# Side-chain chemistry in a minibinder for a TetR regulatory protein

The target was a TetR regulatory protein from Actinomycetes.

Target sequence: MRVDARRNRDRLVAVATAVIAEHGPAASLNEIAQRAGVGAGTLYRHFPTRESLLLEVFTTRIETLCERARELAQSRSPGDALTAWLEAFLQHCLTDRGLAETIMKAPPGADLDCAAKLHTAGADLVARAQQAGVVRTGLEVEDILQLTIGIALAADGPGRAKRLLSFAFDGLRA

Starting binder sequence: KLTPDERRLLSYAWLDYFKFEFFNGGGNEDEARRAFRRFKRLVKKILDDDDADDFSFEDFLDFLLQ

Folding the sequences together gives this model.
């Protein structure tokens, strides 16, 4: 991919991320192209299907969550880092309701890479919190992530989701 | 310390996750039984809810199939 085409692709993903945050995953591809300042043909060349664009948006969000985990680990206590990270993960689940579904539908290689990165980042934060005596031992990061997804599915709004997550933190304490 | 209401709400959230997983996965009995064992273990361990022993696999399966 040429450098100029790569910059257009990255801008399309950034615009798509913003539009999806505003209107959900059903957002119009034509609206995304219009906001990005590109024609529909250009959008189709980069993303032949809606699913390919959504996968790239969710891949970018996973990478952002992984980067956030590293930042929090450097700047916060182990308990606060885990708490802040799970709040960020919850927010992504609330904004991009198809996050888990997109991961399940992605090509096997892509699924493995994305899931492994997310689990590794979360596992590091959980392990640090357990070593510090803040979080119960014997918990797997998968259990905690699955609970957070369940909270996003069960809550009827961000306020309730954050409240339920705070209850979950109480249950995780050593 | 979680209140009984908080335990119930979080248990329900976890059941919703397992329902989501069931319908987006294979949806077979072996998967449901593995999910049930994980659900009971997590509710007991994380939520300190020993009353989870009163929740049967049949109850769990009924929830998944609603």
């Amino acid at each position: 991919m040429r450098v100029d085409a790569r910059r257009n692709r990255d801008r399309l993903v950034a615009v798509a991320t913003a539009v999806i945050a505003e209107h959900g995953p059903a957002a119009s591809l034509n609206e995304i192209a219009q906001r990005a300042g590109v024609g529909a043909g250009t959008l189709y060349r980069h993303f032949p299907t809606r699913e390919s664009l959504l996968l790239e948006v969710f891949t970018t969000r996973i990478e952002t969550l992984c980067e956030r985990a590293r930042e929090l680990a450097q700047s916060r206590s182990p308990g606060d880092a885990l708490t802040a990270w799970l709040e960020a993960f919850l927010q992504h689940c609330l904004t991009d309701r198809g996050l888990a579904e997109t991961i399940m539908k992605a090509p096997p290689g892509a699924d493995l890479d994305c899931a492994a990165k997310l689990h590794t980042a979360g596992a590091d934060l959980v392990a640090r919190a357990q070593q510090a005596g803040v979080v119960r031992t014997g918990l797997e990061v998968e259990d905690i992530l699955q609970l957070t997804i369940g909270i996003a599915l069960a809550a009827d709004g961000p306020g309730r989701a954050k409240r339920l997550l705070s209850f979950a933190f109480d249950g995780l304490r050593a | 310390k979680l209140t009984p209401d908080e335990r119930r709400l979080l248990s329900y959230a976890w059941l919703d996750y397992f329902k989501f997983e069931f319908f987006n996965g294979g949806g077979n009995e072996d998967e449901a039984r593995r999910a049930f064992r994980r659900f009971k273990r997590l509710v007991k361990k994380i939520l300190d809810d020993d009353d989870a022993d009163d929740f049967s696999f049949e109850d769990f399966l009924d929830f998944l199939l609603q």

All structures were models, and effects on binding were predicted from them, not measured.

## The first helix and the end of the second

The first variant carried Asp16Glu + Tyr17Trp + Ile46Leu + Asp48Asn. Binder Asp16 had grazed target Ala154, Tyr17 had hydrogen-bonded to target Gln146, Ile46 had rested against target Leu139 and Leu172, and Asp48 had formed a salt bridge with target Arg136. It ranked far worse than the start, which remained the parent sequence, the best design so far. No reliable pose emerged; a bulkier ring or the lost charge may have been responsible.

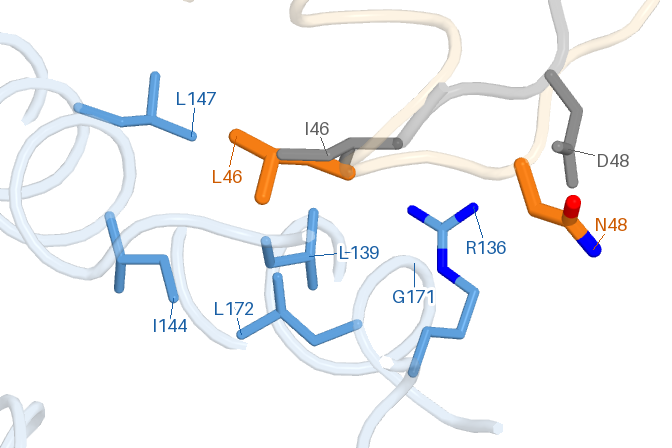
Ile46Leu and Asp48Asn near target Arg136, Leu139 and Leu172, with old side chains gray, new ones orange and target residues blue. Only one of the repeated predictions is pictured each time, with dashes for its possible hydrogen bonds; the text counts only contacts that most of the models share.

Leu9Glu + Leu10Ile + Glu21Gln altered two binder leucines lying against target Leu164, and a glutamate without a steady partner. Predicted binding diminished sharply. The binder's placement became uncertain, perhaps because a carboxylate suited this nonpolar patch poorly.

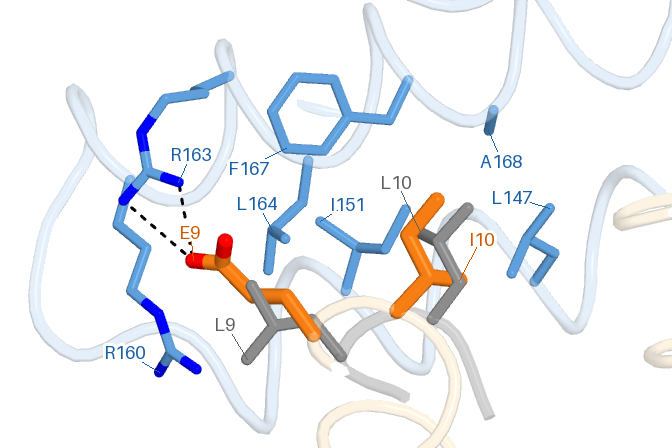
Leu10Ile and Leu9Glu beside target Ile151, Leu164 and Phe167.

In Leu10Ile + Tyr17Asp + Phe18Gln, the old leucine had touched target Ile151 and Phe167, the tyrosine Gln146 and Ile149, and the phenylalanine, faintly, Gln146. This variant ranked far worse. It lacked a dependable pose; aspartate probably could not cover the surface that tyrosine had.

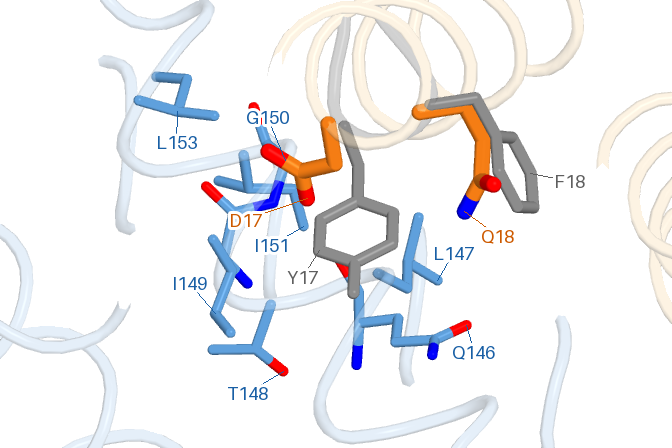
Tyr17Asp and Phe18Gln overlaid on the earlier pose, near target Gln146 and Ile149.

## Around target Asp143 and Gln146

Next came Glu6Gln + Gly25Asn + Arg38Lys. Binder Glu6 had leaned on target Phe167, Gly25 had lacked a steady partner, and Arg38 had hydrogen-bonded to target Gln146. The combination was predicted to boost binding and became the parent sequence.

Binder Lys38 kept the hydrogen bond and added a salt bridge to target Asp143, while binder Ile46 gained a backbone hydrogen bond with target Arg136. The new glutamine stayed on the same ring, and the asparagine remained free. Charge pairing plausibly helped, although no replacement was tested alone.

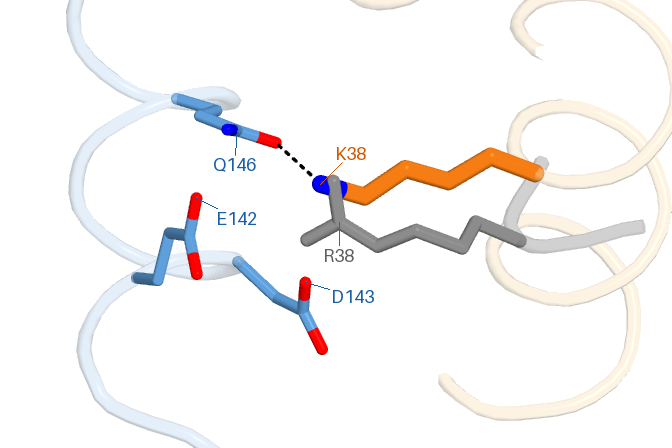
Arg38Lys with target Glu142, Asp143 and Gln146.

## The face toward target Ile151 and Phe167

Leu9Val + Ala13Arg + Glu21Tyr changed residues that had touched target Leu164, Ile151 and Met104, respectively. It ranked far worse than the new parent sequence. No convincing complex formed, possibly because arginine could not fit alanine's space.

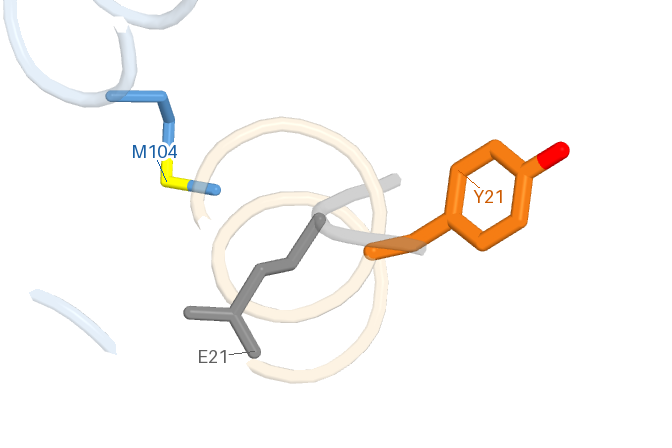
Glu21Tyr overlaid on the earlier pose, beside target Met104.

Ala13Leu + Trp14Tyr + Lys38Ser + Lys45His replaced residues whose target partners included Ile151, Leu147, Asp143 and Gly138, in that order. The set was predicted to diminish binding greatly. Its contacts were unresolved, but crowding by leucine and loss of the salt bridge were plausible costs.

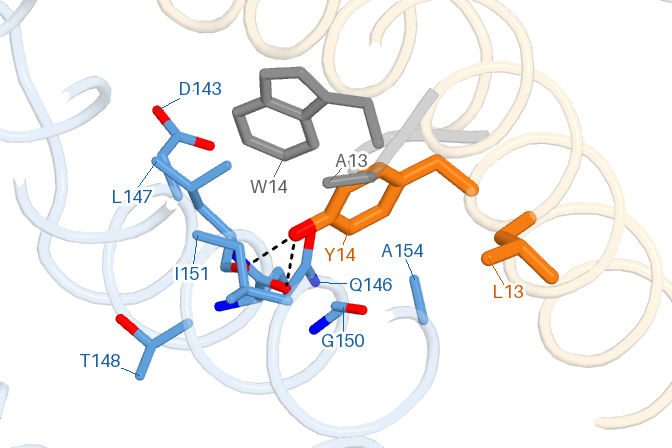
Trp14Tyr and Ala13Leu near target Asp143, Leu147 and Ile151.

Another variant combined Gln6Leu + Leu10Phe + Ile46Ala + Asp48Glu. Binder Gln6 and Leu10 had shared target Phe167, Ile46 had touched target Leu139, and Asp48 had paired with target Arg136. It ranked far worse and had no trustworthy pose. Phenylalanine may have been too bulky, and alanine too small.

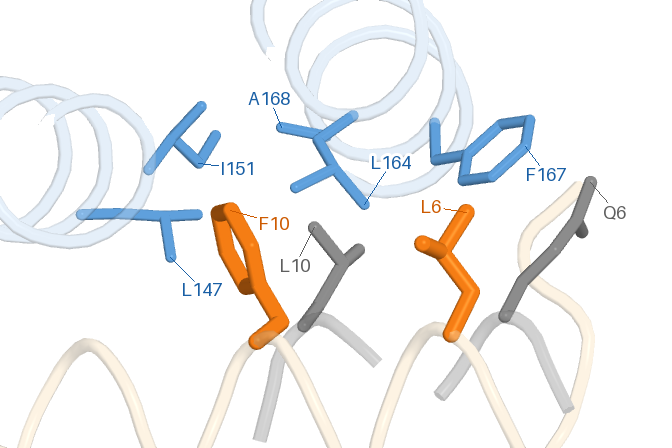
Leu10Phe and Gln6Leu overlaid on the earlier pose, near target Phe167 and Ala168.

Before Leu10Gly + Ala13Glu + Phe20Ile, the leucine had met target Phe167 and Ala168, the alanine Ile151, and the phenylalanine a patch including Met104 and Leu153. Predicted binding diminished steeply, leaving no clear arrangement. Glycine, which removes packing and loosens helices, probably hurt, as might a charge against isoleucine.

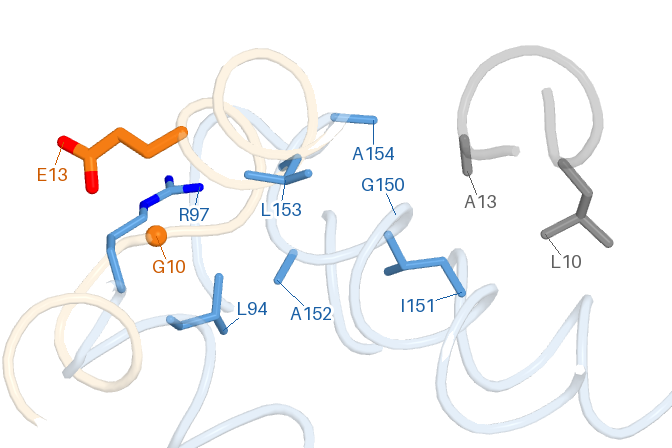
Leu10Gly and Ala13Glu overlaid on the earlier pose, near target Gly150 and Ile151.

## The surface near target Met104 and Ala154

Tyr17Leu + Glu21Met + Lys38Tyr removed the tyrosine and lysine that had hydrogen-bonded to target Gln146, and the glutamate against target Met104. The variant ranked far worse. It could not be placed reliably, perhaps reflecting the loss of polar partners.

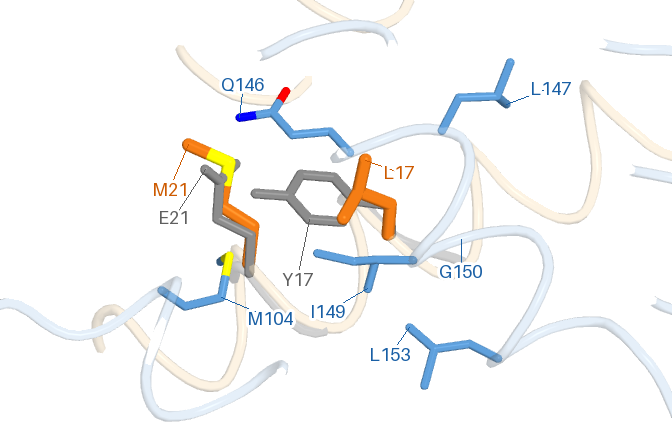
Tyr17Leu and Glu21Met overlaid on the earlier pose, near target Met104 and Gln146.

Leu2Ile + Tyr17Arg + Glu21Leu involved residues resting on target Phe167, Ile149 and Met104, respectively. These replacements were predicted to diminish binding severely. No pose was credible; flexible, charged arginine may have been a poor substitute for an aromatic ring.

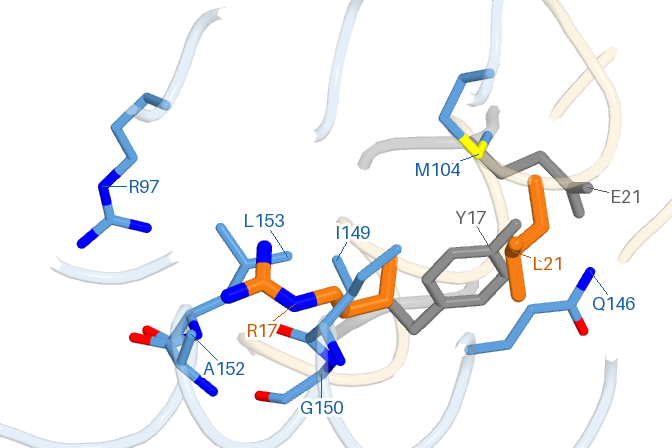
Tyr17Arg and Glu21Leu overlaid on the earlier pose, near target Met104 and Ile149.

Trp14Phe + Phe20Ser + Asn24Leu + Ala52Tyr followed. Binder Trp14 had covered target Asp143, Gln146 and Leu147; Phe20 had touched target Ala100, Glu101, Met104 and Leu153; Asn24 had met target Lys105; and Ala52 had made no lasting contact. The variant ranked better and became the parent sequence.

Binder Phe14 retained only target Leu147, and Ser20 only target Met104, while Leu24 lay against target Glu101 and Met104. Binder Tyr52 stayed free. Target Asp143 exchanged its salt bridge with binder Lys38 for one with Lys45. Binder Ile46 moved from target Leu139 to Asp143, and binder Glu21 left target Met104. Leucine's nonpolar surface may have offset the smaller side chains, but the contributions could not be separated.

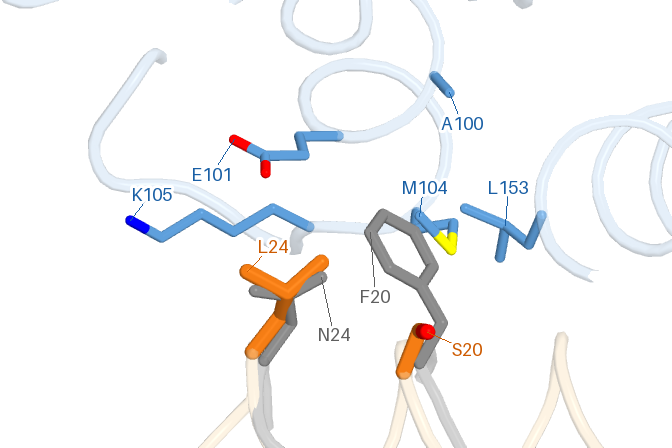
Phe20Ser and Asn24Leu with target Glu101, Met104 and Lys105.

In Asp16Gln + Phe23Lys + Phe55Tyr, only the aspartate had held a steady contact, with target Ala154. Predicted to boost binding, all three replacements passed into the parent sequence. Binder Gln16 kept that contact and Tyr12 joined it, while Lys23 and Tyr55 found no steady partner. A neutral amide may have been easier to bury beside alanine than a carboxylate, though the other replacements could also have contributed.

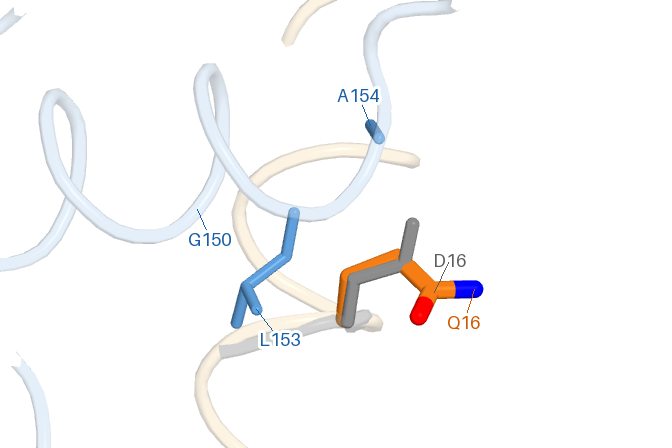
Asp16Gln beside target Gly150, Leu153 and Ala154.

## The target's Arg136 loop and neighboring helices

The next variant was Leu9Met + Leu24Ile + Lys45Tyr + Ile46Lys. The leucines had touched target Leu164 and Lys105, respectively; binder Lys45 and Ile46 had made backbone hydrogen bonds with target Arg136, and the lysine had also engaged target Gly138, Leu139 and Asp143. It ranked far worse, with no settled pose. Tyrosine's inability to form the salt bridge was one possible cause.

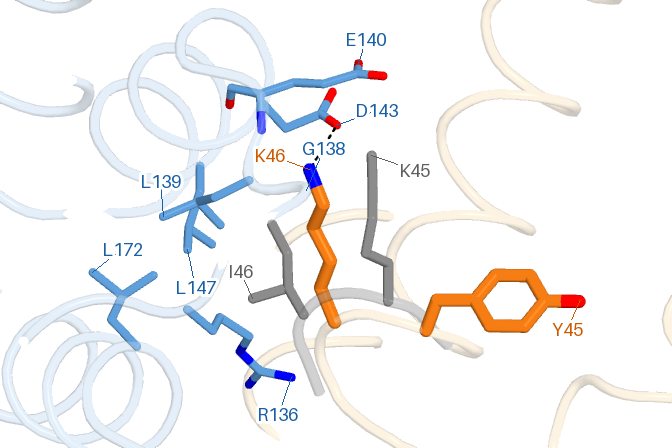
Ile46Lys and Lys45Tyr near target Arg136, Leu139 and Asp143.

With Leu9Lys + Tyr17His + Lys38Met, the outgoing leucine had touched target Leu164, the tyrosine Gln146 and Ile149, and the lysine, only lightly, Gln146. Predicted binding diminished greatly. The geometry was uncertain, but a charge beside leucine and a smaller, more polar ring could both have weakened packing.

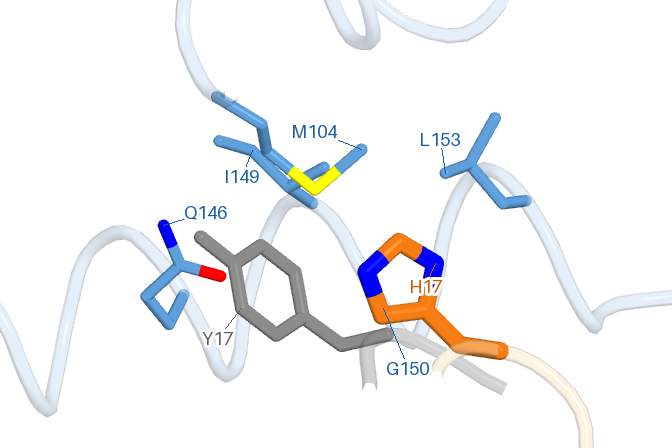
Tyr17His near target Gln146 and Ile149.

Leu9Phe + Gln16Asp + Leu24Phe changed the binder's partners for target Leu164, Ala154 and Glu101, respectively. This ranked far worse and gave no dependable complex. The restored aspartate had been compatible with earlier poses, so crowding by the new rings seemed a likelier explanation.

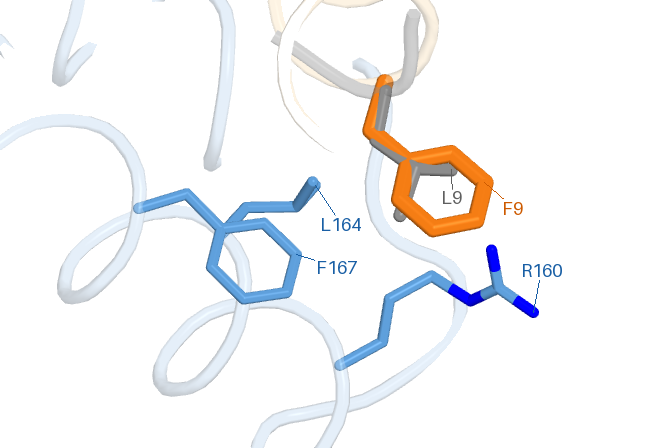
Leu9Phe beside target Arg160, Leu164 and Phe167.

In Leu9Phe + Ala13Asp + Ile46Met, the leucine had met target Leu164, the alanine Gly150 and Ile151, and the isoleucine Arg136. The variant was predicted to diminish binding sharply. Its new contacts were unclear; aspartate may have forced a charge between closely spaced helices.

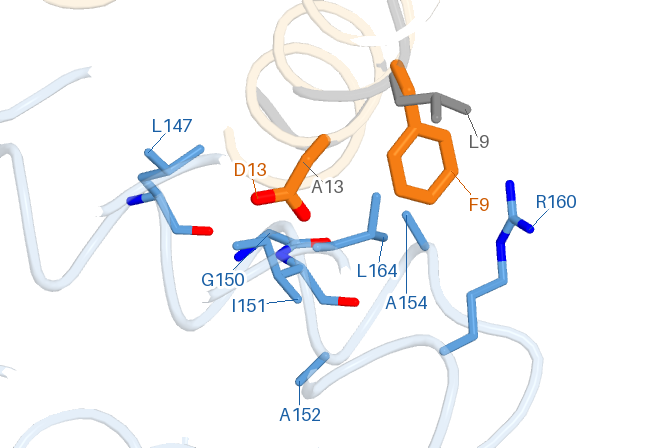
Leu9Phe and Ala13Asp overlaid on the earlier pose, near target Ile151 and Leu164.

Leu2Asp + Leu10His + Phe14Ile + Gln16Leu replaced two leucines against target Phe167, a ring on target Leu147 and a glutamine on target Ala154. It ranked far worse. No reliable pose remained, plausibly because polar groups had replaced hydrophobic cover.

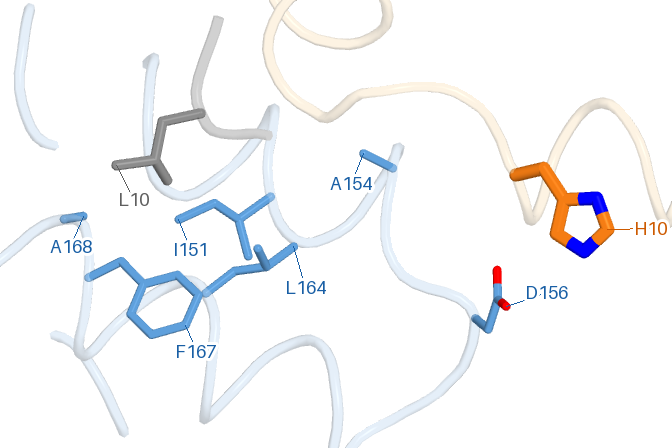
Leu10His overlaid on the earlier pose, near target Ile151, Phe167 and Ala168.

## The whole interface

The best design carried Glu6Gln + Trp14Phe + Asp16Gln + Phe20Ser + Phe23Lys + Asn24Leu + Gly25Asn + Arg38Lys + Ala52Tyr + Phe55Tyr. It ranked far better than the start, and its interface was modelled with confidence.

Final binder sequence: KLTPDQRRLLSYAFLQYFKSEFKLNGGNEDEARRAFRKFKRLVKKILDDDDYDDYSFEDFLDFLLQ

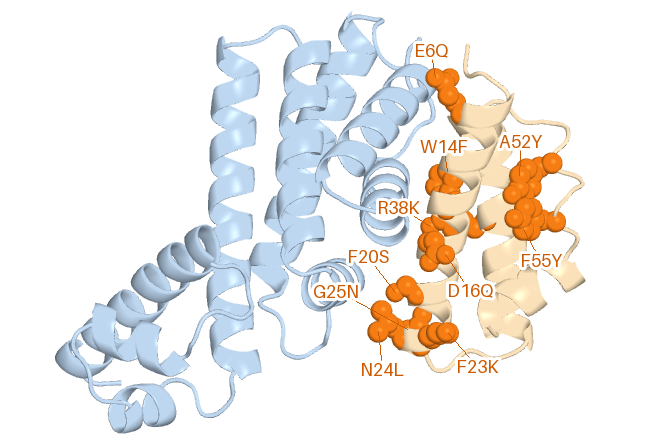
The final complex, with the target pale blue, the binder pale orange and side chains differing from the start as orange spheres.

The predictions favored a largely nonpolar face on the binder's first helix: leucines at positions 2, 9 and 10 around target Leu164 and Phe167, a small alanine at 13 against target Gly150 and Ile151, phenylalanine at 14 on target Leu147, and tyrosine at 17 over target Gln146 and Ile149. Around this core they favored neutral glutamines at 6 and 16 and leucine at 24. On the second helix, binder Lys45 and Ile46 held the target's Arg136 loop, with the lysine supplying a positive partner for target Asp143.

Because replacements always came in groups, preferences at single positions remained inferences. Within that limit, the predictions favored avoiding charged, polar or aromatic substitutes for binder Leu9 and Leu10, anything larger than alanine at 13, and the loss of Tyr17, Lys45 or Ile46.